# Shaping a minibinder against a PurE domain

The target, a bacterial PurE domain-containing protein or one domain of it: MEVVIAGAGGAAHLPGMISALTSVPVIGVPIETKTLKGLDSLLSIVQMPAGIPVPTVAIGKPGAINAALAAISILGNKYPEIEKKLENFRIKQTKSIKKIPINEQ

The starting minibinder, 80 residues long: DGKRRIRVIFLMPKDDVAGREQLMAIITTKFRVLGLKRLEEVLAAIEADAKILETPNALYTYDDNDIATVTVTSSPEDNN

In silico complex, binder last:
Amino acid sequence: MEVVIAGAGGAAHLPGMISALTSVPVIGVPIETKTLKGLDSLLSIVQMPAGIPVPTVAIGKPGAINAALAAISILGNKYPEIEKKLENFRIKQTKSIKKIPINEQ
Amino acid sequence: DGKRRIRVIFLMPKDDVAGREQLMAIITTKFRVLGLKRLEEVLAAIEADAKILETPNALYTYDDNDIATVTVTSSPEDNN
């Protein structure tokens, strides 16, 4: 099973067109634009015709990072070795976060 | 075979640096999670708008339709 990450800038409909042509999951990444900061990109991806869903992440770099993680998570459902690598990554990320005291103001 | 690939397809507006940075973030995240090597070569090719780059872990192409395609192999043992 393949996973596709497809970006769209402005009113580009590429992620939706790919999703319509394949049963492979397509993750849409709205590309940040100068004029509308990516809102036009986001709307062009999420407003697909009925029956063509494109899971979509946040605009910008954080969304792009999460798209990669989501794609790896999907592959991990089929491939235990990939699932282990993703789990190890998440464990390392969690251990790098300092504890926040509950009663601190 | 049992290999699966993540394909990244960008339709970038003219002069859009943000799309390139987001592609590089996607590639960086995948390489680091999967422990793949030669990340810097792939990022440099993307930054330079190279037409094609092949590494053990990635095939990067940029075709005549202004669509950048990156295919990343999920096998970590291809790190020669």
């Amino acid at each position: 099973m393949e996973v596709v990450i497809a970006g769209a800038g402005g009113a580009a409909h590429l992620p939706g067109m790919i999703s319509a042509l394949t049963s492979v999951p397509v993750i849409g990444v709205p590309i940040e634009t100068k004029t509308l900061k990516g809102l036009d990109s986001l709307l062009s991806i999420v407003q697909m015709p009925a029956g063509i869903p494109v899971p979509t992440v946040a605009i910008g770099k954080p969304g792009a990072i999460n798209a990669a993680l989501a794609a790896i998570s999907i592959l991990g459902n089929k491939y235990p070795e990939i699932e282990k690598k993703l789990e190890n990554f998440r464990i390392k990320q969690t251990k790098s976060i300092k504890k926040i005291p509950i009663n601190e103001q | 075979d049992g290999k699966r690939r993540i394909r990244v397809i960008f339709l970038m507006p003219k002069d859009d640096v943000a799309g390139r940075e987001q592609l590089m973030a996607i590639i960086t995240t995948k390489f680091r999670v999967l422990g793949l090597k030669r990340l810097e070569e792939v990022l440099a090719a993307i930054e330079a708008d190279a037409k094609i780059l092949e590494t053990p872990n990635a095939l990067y192409t940029y075709d005549d339709n202004d669509i950048a395609t990156v295919t990343v192999t999920s096998s970590p043992e291809d790190n020669n």

The binder's first strand pairs with the target strand running from Val3 to Gly7. Beside it, the binder's first helix lies across a target helix bearing Ala64, Ala68 and Ile72, reaching from target Glu32 at one end to Lys85 at the other.

All structures and outcomes here are computed predictions, not measurements. Each mutant is made from the current lead and compared with it, and only improvements are carried forward.

## The binder's helices

Once glutamate 41 is changed to aspartate, the predicted interaction weakens. Glu41, in the binder's second helix, has no consistent target contact, and the mutant cannot be placed reliably, so the cause is unclear.

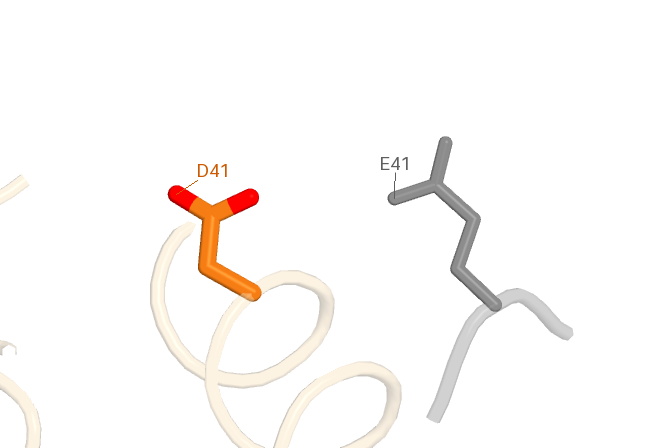
Glutamate 41 (gray) to aspartate (orange), overlaid on the earlier pose, with no target residue (blue in other close-ups) near enough to draw. Each close-up shows one of several predicted models, with close polar atoms joined by dashes; the description keeps to bonds found in a majority of the models.

Owing to the edit of leucine 34 to aspartate, the modelled complex weakens. Leu34, in the first helix, rests against target Lys85. The mutant's placement is uncertain, but a short, charged side chain is probably a poor substitute for leucine's nonpolar surface.

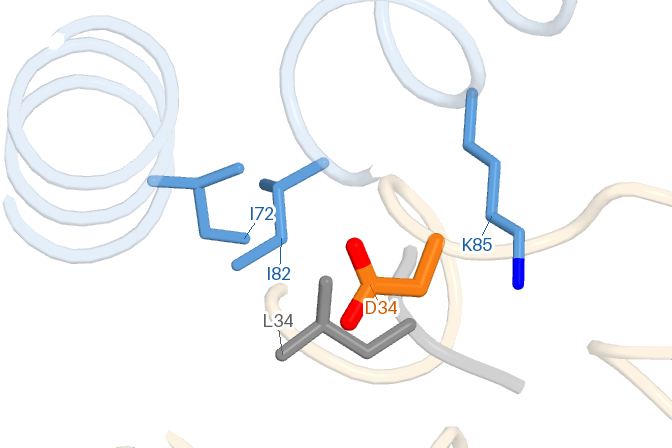
Leucine 34 to aspartate, with target Ile72, Ile82 and Lys85.

On this prediction, glycine 19 to leucine would make binding weaker. Gly19, also in the first helix, only grazes target Ile31. Leucine may crowd this spot, though no dependable pose confirms that.

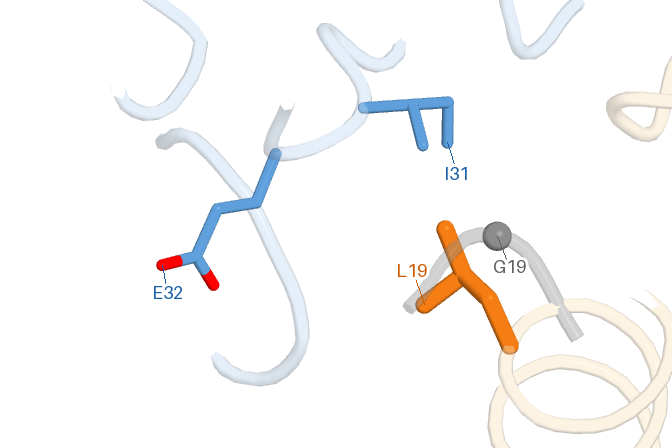
Glycine 19 to leucine, with target Ile31 and Glu32.

## The paired strand and the helical face

Together, arginine 7 to alanine, lysine 30 to leucine and aspartate 64 to glutamate are predicted to make the binder far stickier. On the strand, Ala7 gives up a salt bridge to target Glu2 but keeps the backbone pairing and touches target Met1. On the helix, Leu30 covers target Ala68 as well as Ile72, a nonpolar patch that should suit leucine better than lysine. Binder loop residue 64 has no lasting contact in either form. No edit can be credited alone, and all three enter the current lead.

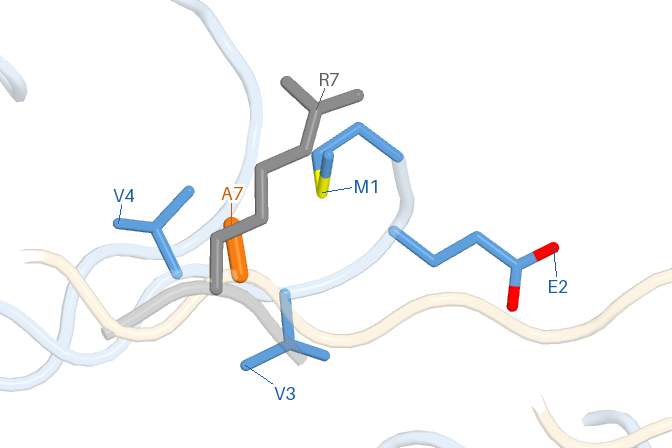
Arginine 7 to alanine, with target Met1, Glu2, Val3 and Val4.

The verdict on leucine 34 to serine is poorer predicted binding. Serine keeps a backbone hydrogen bond to target Lys85 but loses the contacts that leucine now makes with target Ile72 and Ile82, suggesting that nonpolar packing matters here.

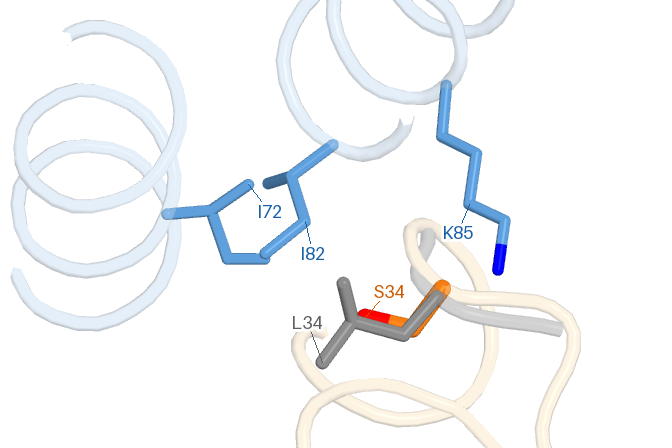
Leucine 34 to serine, with target Ile72, Ile82 and Lys85.

Once leucine 30 is changed to phenylalanine, the predicted interaction stays about as strong. The ring reaches target Ile5 and Ala71, while binder Ile6, Thr29 and Leu34 each give up some packing. Gains and losses may cancel, and Leu30 stays.

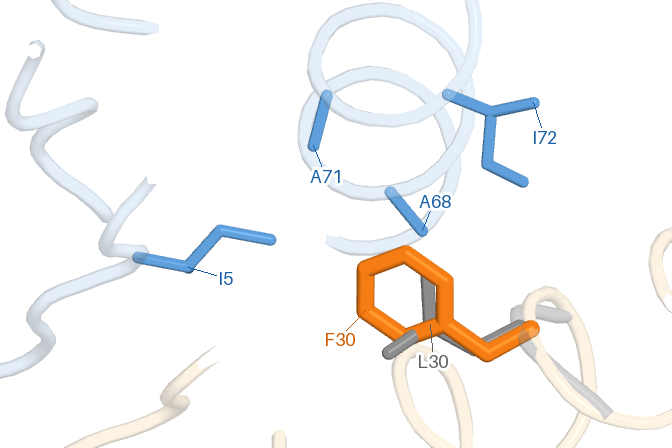
Leucine 30 to phenylalanine, with target Ile5, Ala68, Ala71 and Ile72.

With isoleucine 6 to alanine, alanine 7 to serine and isoleucine 26 to phenylalanine combined, the modelled complex weakens. On the strand, Ala6 loses target Ile5 and Ala71, and Ser7 no longer pairs with target Val3 and Ile5. Binder Leu11 now pairs with target Ile5, suggesting that the strand has slipped. On the helix, Phe26 adds target Ala67 and Ala68. The individual effects cannot be separated.

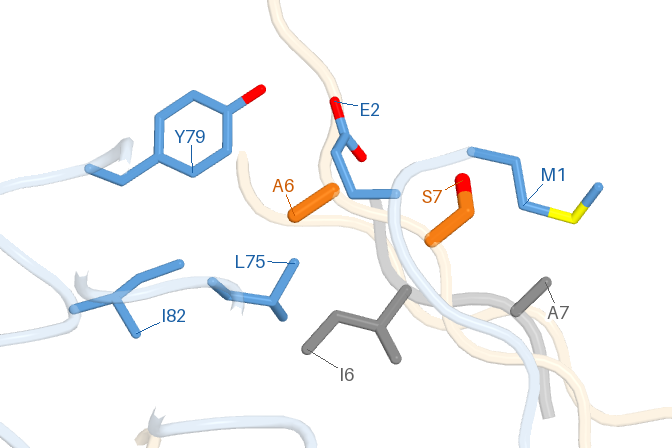
Isoleucine 6 to alanine and alanine 7 to serine, with the old binder overlaid on the new pose near target Met1, Glu2, Leu75 and Tyr79.

On this prediction, arginine 4 to histidine, aspartate 16 to glutamate and leucine 30 to asparagine would make binding weaker. In the binder's loops, His4 lacks arginine's salt bridge to target Glu81, and Glu16 loses a glancing contact with target Ile31. Polar Asn30 hardly reaches target Ala68 and Ile72. Any of these losses could contribute.

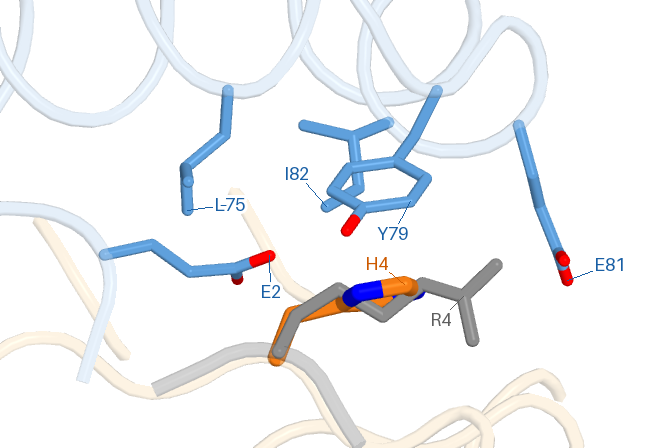
Arginine 4 to histidine, with target Tyr79, Glu81 and Ile82.

In the model, leucine 34 to isoleucine leaves the binder about as sticky as before. Isoleucine loses target Ile82 but, unlike serine, retains target Ile72, which may be enough. The current lead keeps leucine.

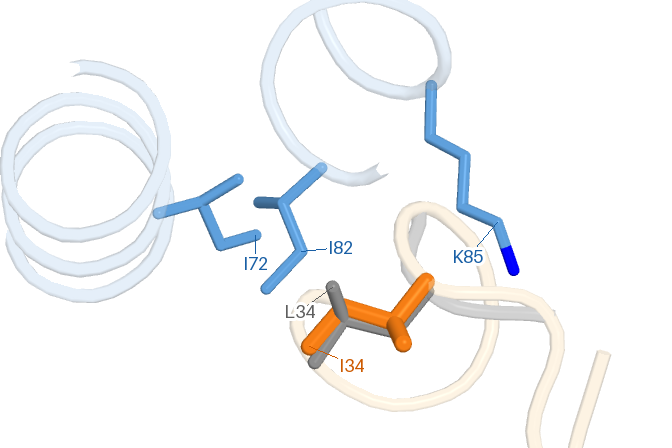
Leucine 34 to isoleucine, with target Ile72, Ile82 and Lys85.

## Side chains along the strand

For isoleucine 6 to tryptophan, the result is poorer predicted binding. Ile6 fits among target Ile5, Ala71 and Leu75, whereas tryptophan retains only Leu75, and nearby binder Arg4 loses contacts too. The ring is probably too large for this niche.

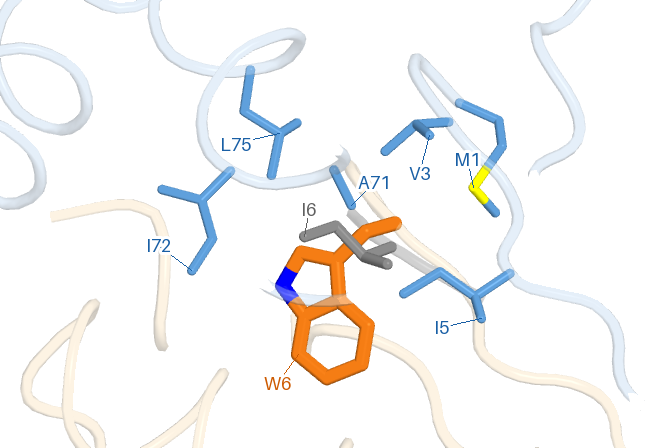
Isoleucine 6 to tryptophan, with target Ile5, Ala71 and Leu75.

Once leucine 11 is changed to serine, the predicted interaction strengthens. The backbone hydrogen bond to target Gly7 remains, and serine also settles against target Ala8. A small side chain may fit this end of the strand more easily. This mutant becomes the current lead.

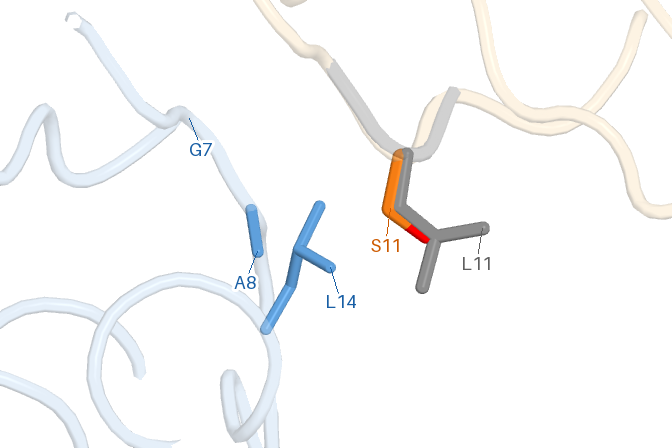
Leucine 11 to serine, with target Gly7, Ala8 and Leu14.

Owing to the edit of phenylalanine 10 to lysine, the modelled complex weakens greatly. Lysine keeps target Gly7 and Ile31 but loses Val29, and binder Ser11 loses its backbone bond to target Gly7. A charge in these nonpolar surroundings plausibly loosens the pairing.

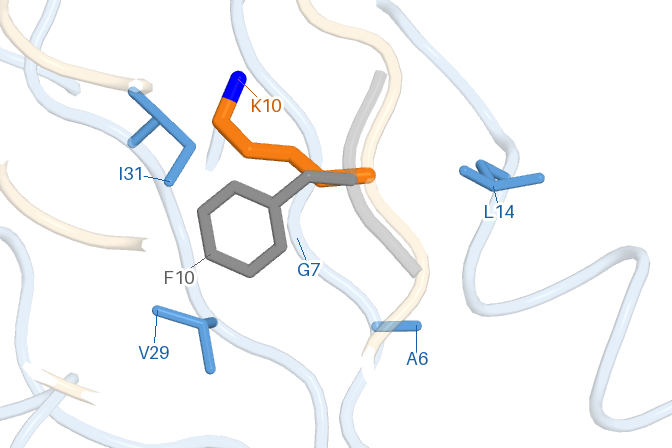
Phenylalanine 10 to lysine, with target Gly7, Val29 and Ile31.

## The middle of the helix and the adjoining strand

On this prediction, glutamate 21 to aspartate would make little difference to binding. This helix position goes from no regular contact to brushing target Lys61, so it appears peripheral. Glu21 stays.

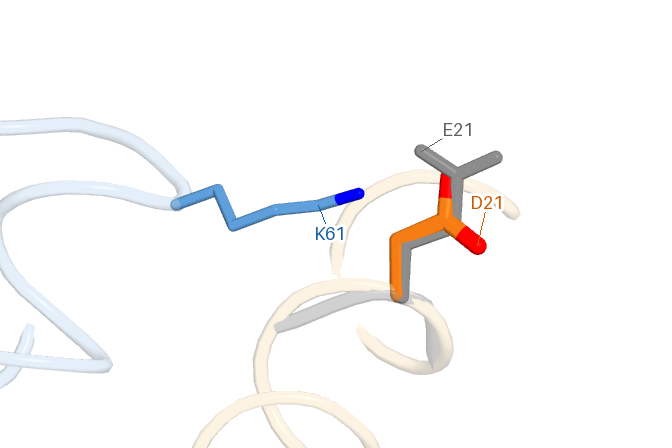
Glutamate 21 to aspartate, with target Lys61.

Alanine 7 to tryptophan, isoleucine 26 to tyrosine and aspartate 78 to glutamine render the modelled binder less sticky. Trp7 adds target Val4, Tyr26 adds target Ala67 and Ala68, and loop residue 78 loses a faint contact with target Lys85. Meanwhile, binder Arg5, Ile6 and Ile9 lose packing. The large rings may displace their neighbors, though neither is tested alone.

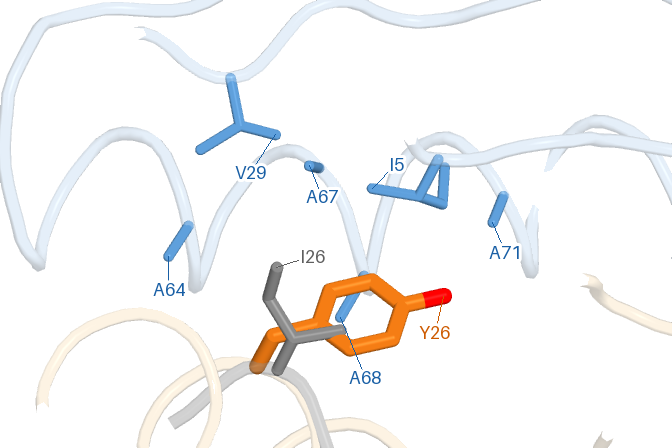
Isoleucine 26 to tyrosine, with target Ile5, Ala64, Ala67 and Ala68.

The net result of isoleucine 9 to valine, glutamate 21 to threonine and leucine 30 to phenylalanine is roughly unchanged predicted binding. Val9 keeps the strand pairing and target Ile18 but loses target Val4, while Thr21 skims target Lys61. Phe30 again gains contacts as binder Ile6 and Leu34 lose some. The edits are not kept.

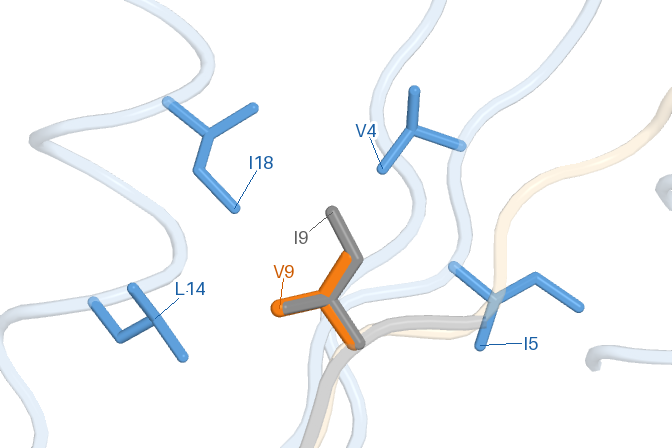
Isoleucine 9 to valine, with target Val4, Ile5, Leu14 and Ile18.

Once arginine 4 to phenylalanine, glutamine 22 to methionine and leucine 30 to lysine are introduced, the predicted interaction weakens sharply. Phe4 cannot form the salt bridge to target Glu81. Met22 lacks the amide with which glutamine hydrogen-bonds to the backbone of target Pro30 and Glu32, and Lys30 scarcely meets the nonpolar patch that leucine covers. Each loss is a plausible cause.

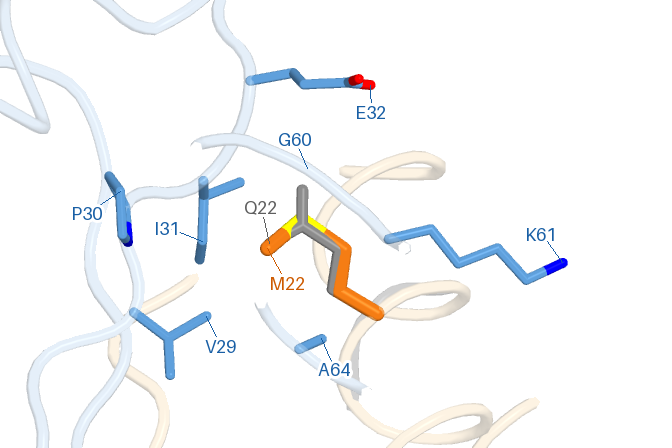
Glutamine 22 to methionine, with target Pro30, Ile31, Glu32, Gly60 and Ala64.

Owing to the edit of phenylalanine 10 to leucine, the modelled complex strengthens. Leucine itself touches less, keeping only target Gly7. However, binder Ile26 now reaches target Val29, and binder Gln22 gains target Ile31 and a hydrogen bond to the backbone of target Gly60. A smaller, still nonpolar residue may let the helix settle closer. Leu10 joins the current lead.

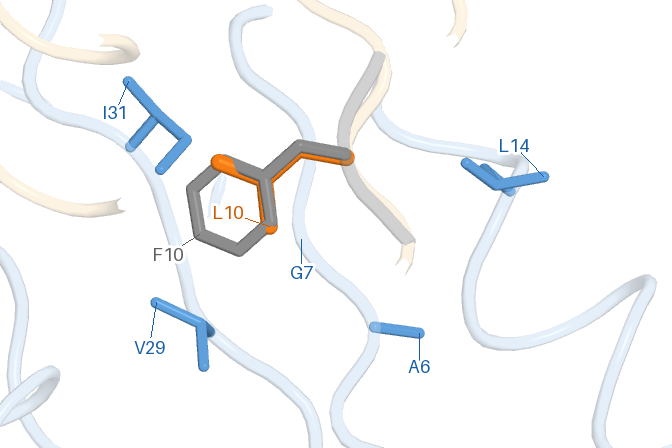
Phenylalanine 10 to leucine, with target Gly7, Val29 and Ile31.

On this prediction, isoleucine 9 to phenylalanine would make binding weaker. Both residues touch target Val4 and Ile18 and preserve the backbone pairing, so the contacts do not explain the decline.

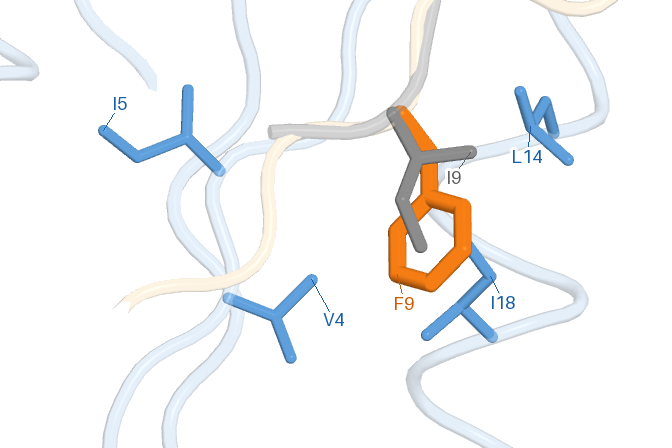
Isoleucine 9 to phenylalanine, with target Val4, Ile5, Leu14 and Ile18.

## The whole interface

The best design carries Ala7, Leu10, Ser11, Leu30 and Glu64. Its interface is modelled with confidence, and its predicted binding is far better than that of the starting design.

Its sequence: DGKRRIAVILSMPKDDVAGREQLMAIITTLFRVLGLKRLEEVLAAIEADAKILETPNALYTYDENDIATVTVTSSPEDNN

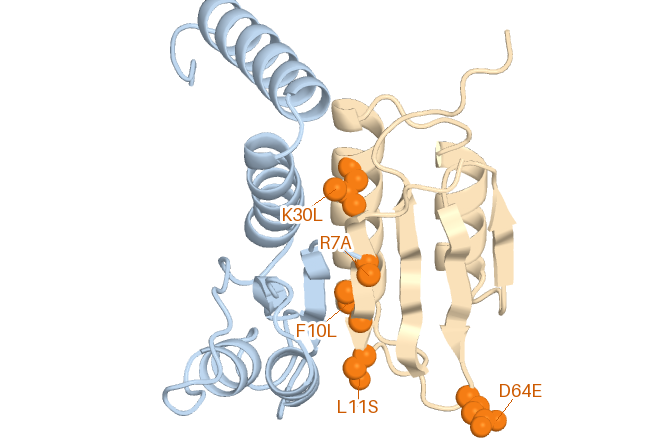
The final complex, with the target pale blue, the binder pale orange and side chains that differ from the start as orange spheres.

The predictions favor a binder strand whose backbone, at positions 5, 7, 9 and 11, pairs with target Glu2 through Gly7. Its preferred side chains are modest in size: isoleucine at 6, alanine at 7, isoleucine or perhaps valine at 9, leucine at 10 and serine at 11.

On the binder's helix, they favor keeping Gln22 to hydrogen-bond with the target backbone, and nonpolar residues at 26, 30 and 34 to cover target Ala64, Ala68 and Ile72. Position 30 accepts leucine or phenylalanine, and position 34 leucine or isoleucine.

They disfavor lysine at binder position 10, short polar residues at 34, leucine at 19, aspartate at 41 and aromatic rings at 6 or 9. Polar residues at 30 and rings at 26 also look unfavorable, though that evidence comes only from combined edits. Overall, the predictions favor side chains that leave room for their neighbors and preserve the strand pairing over those that simply touch more of the target.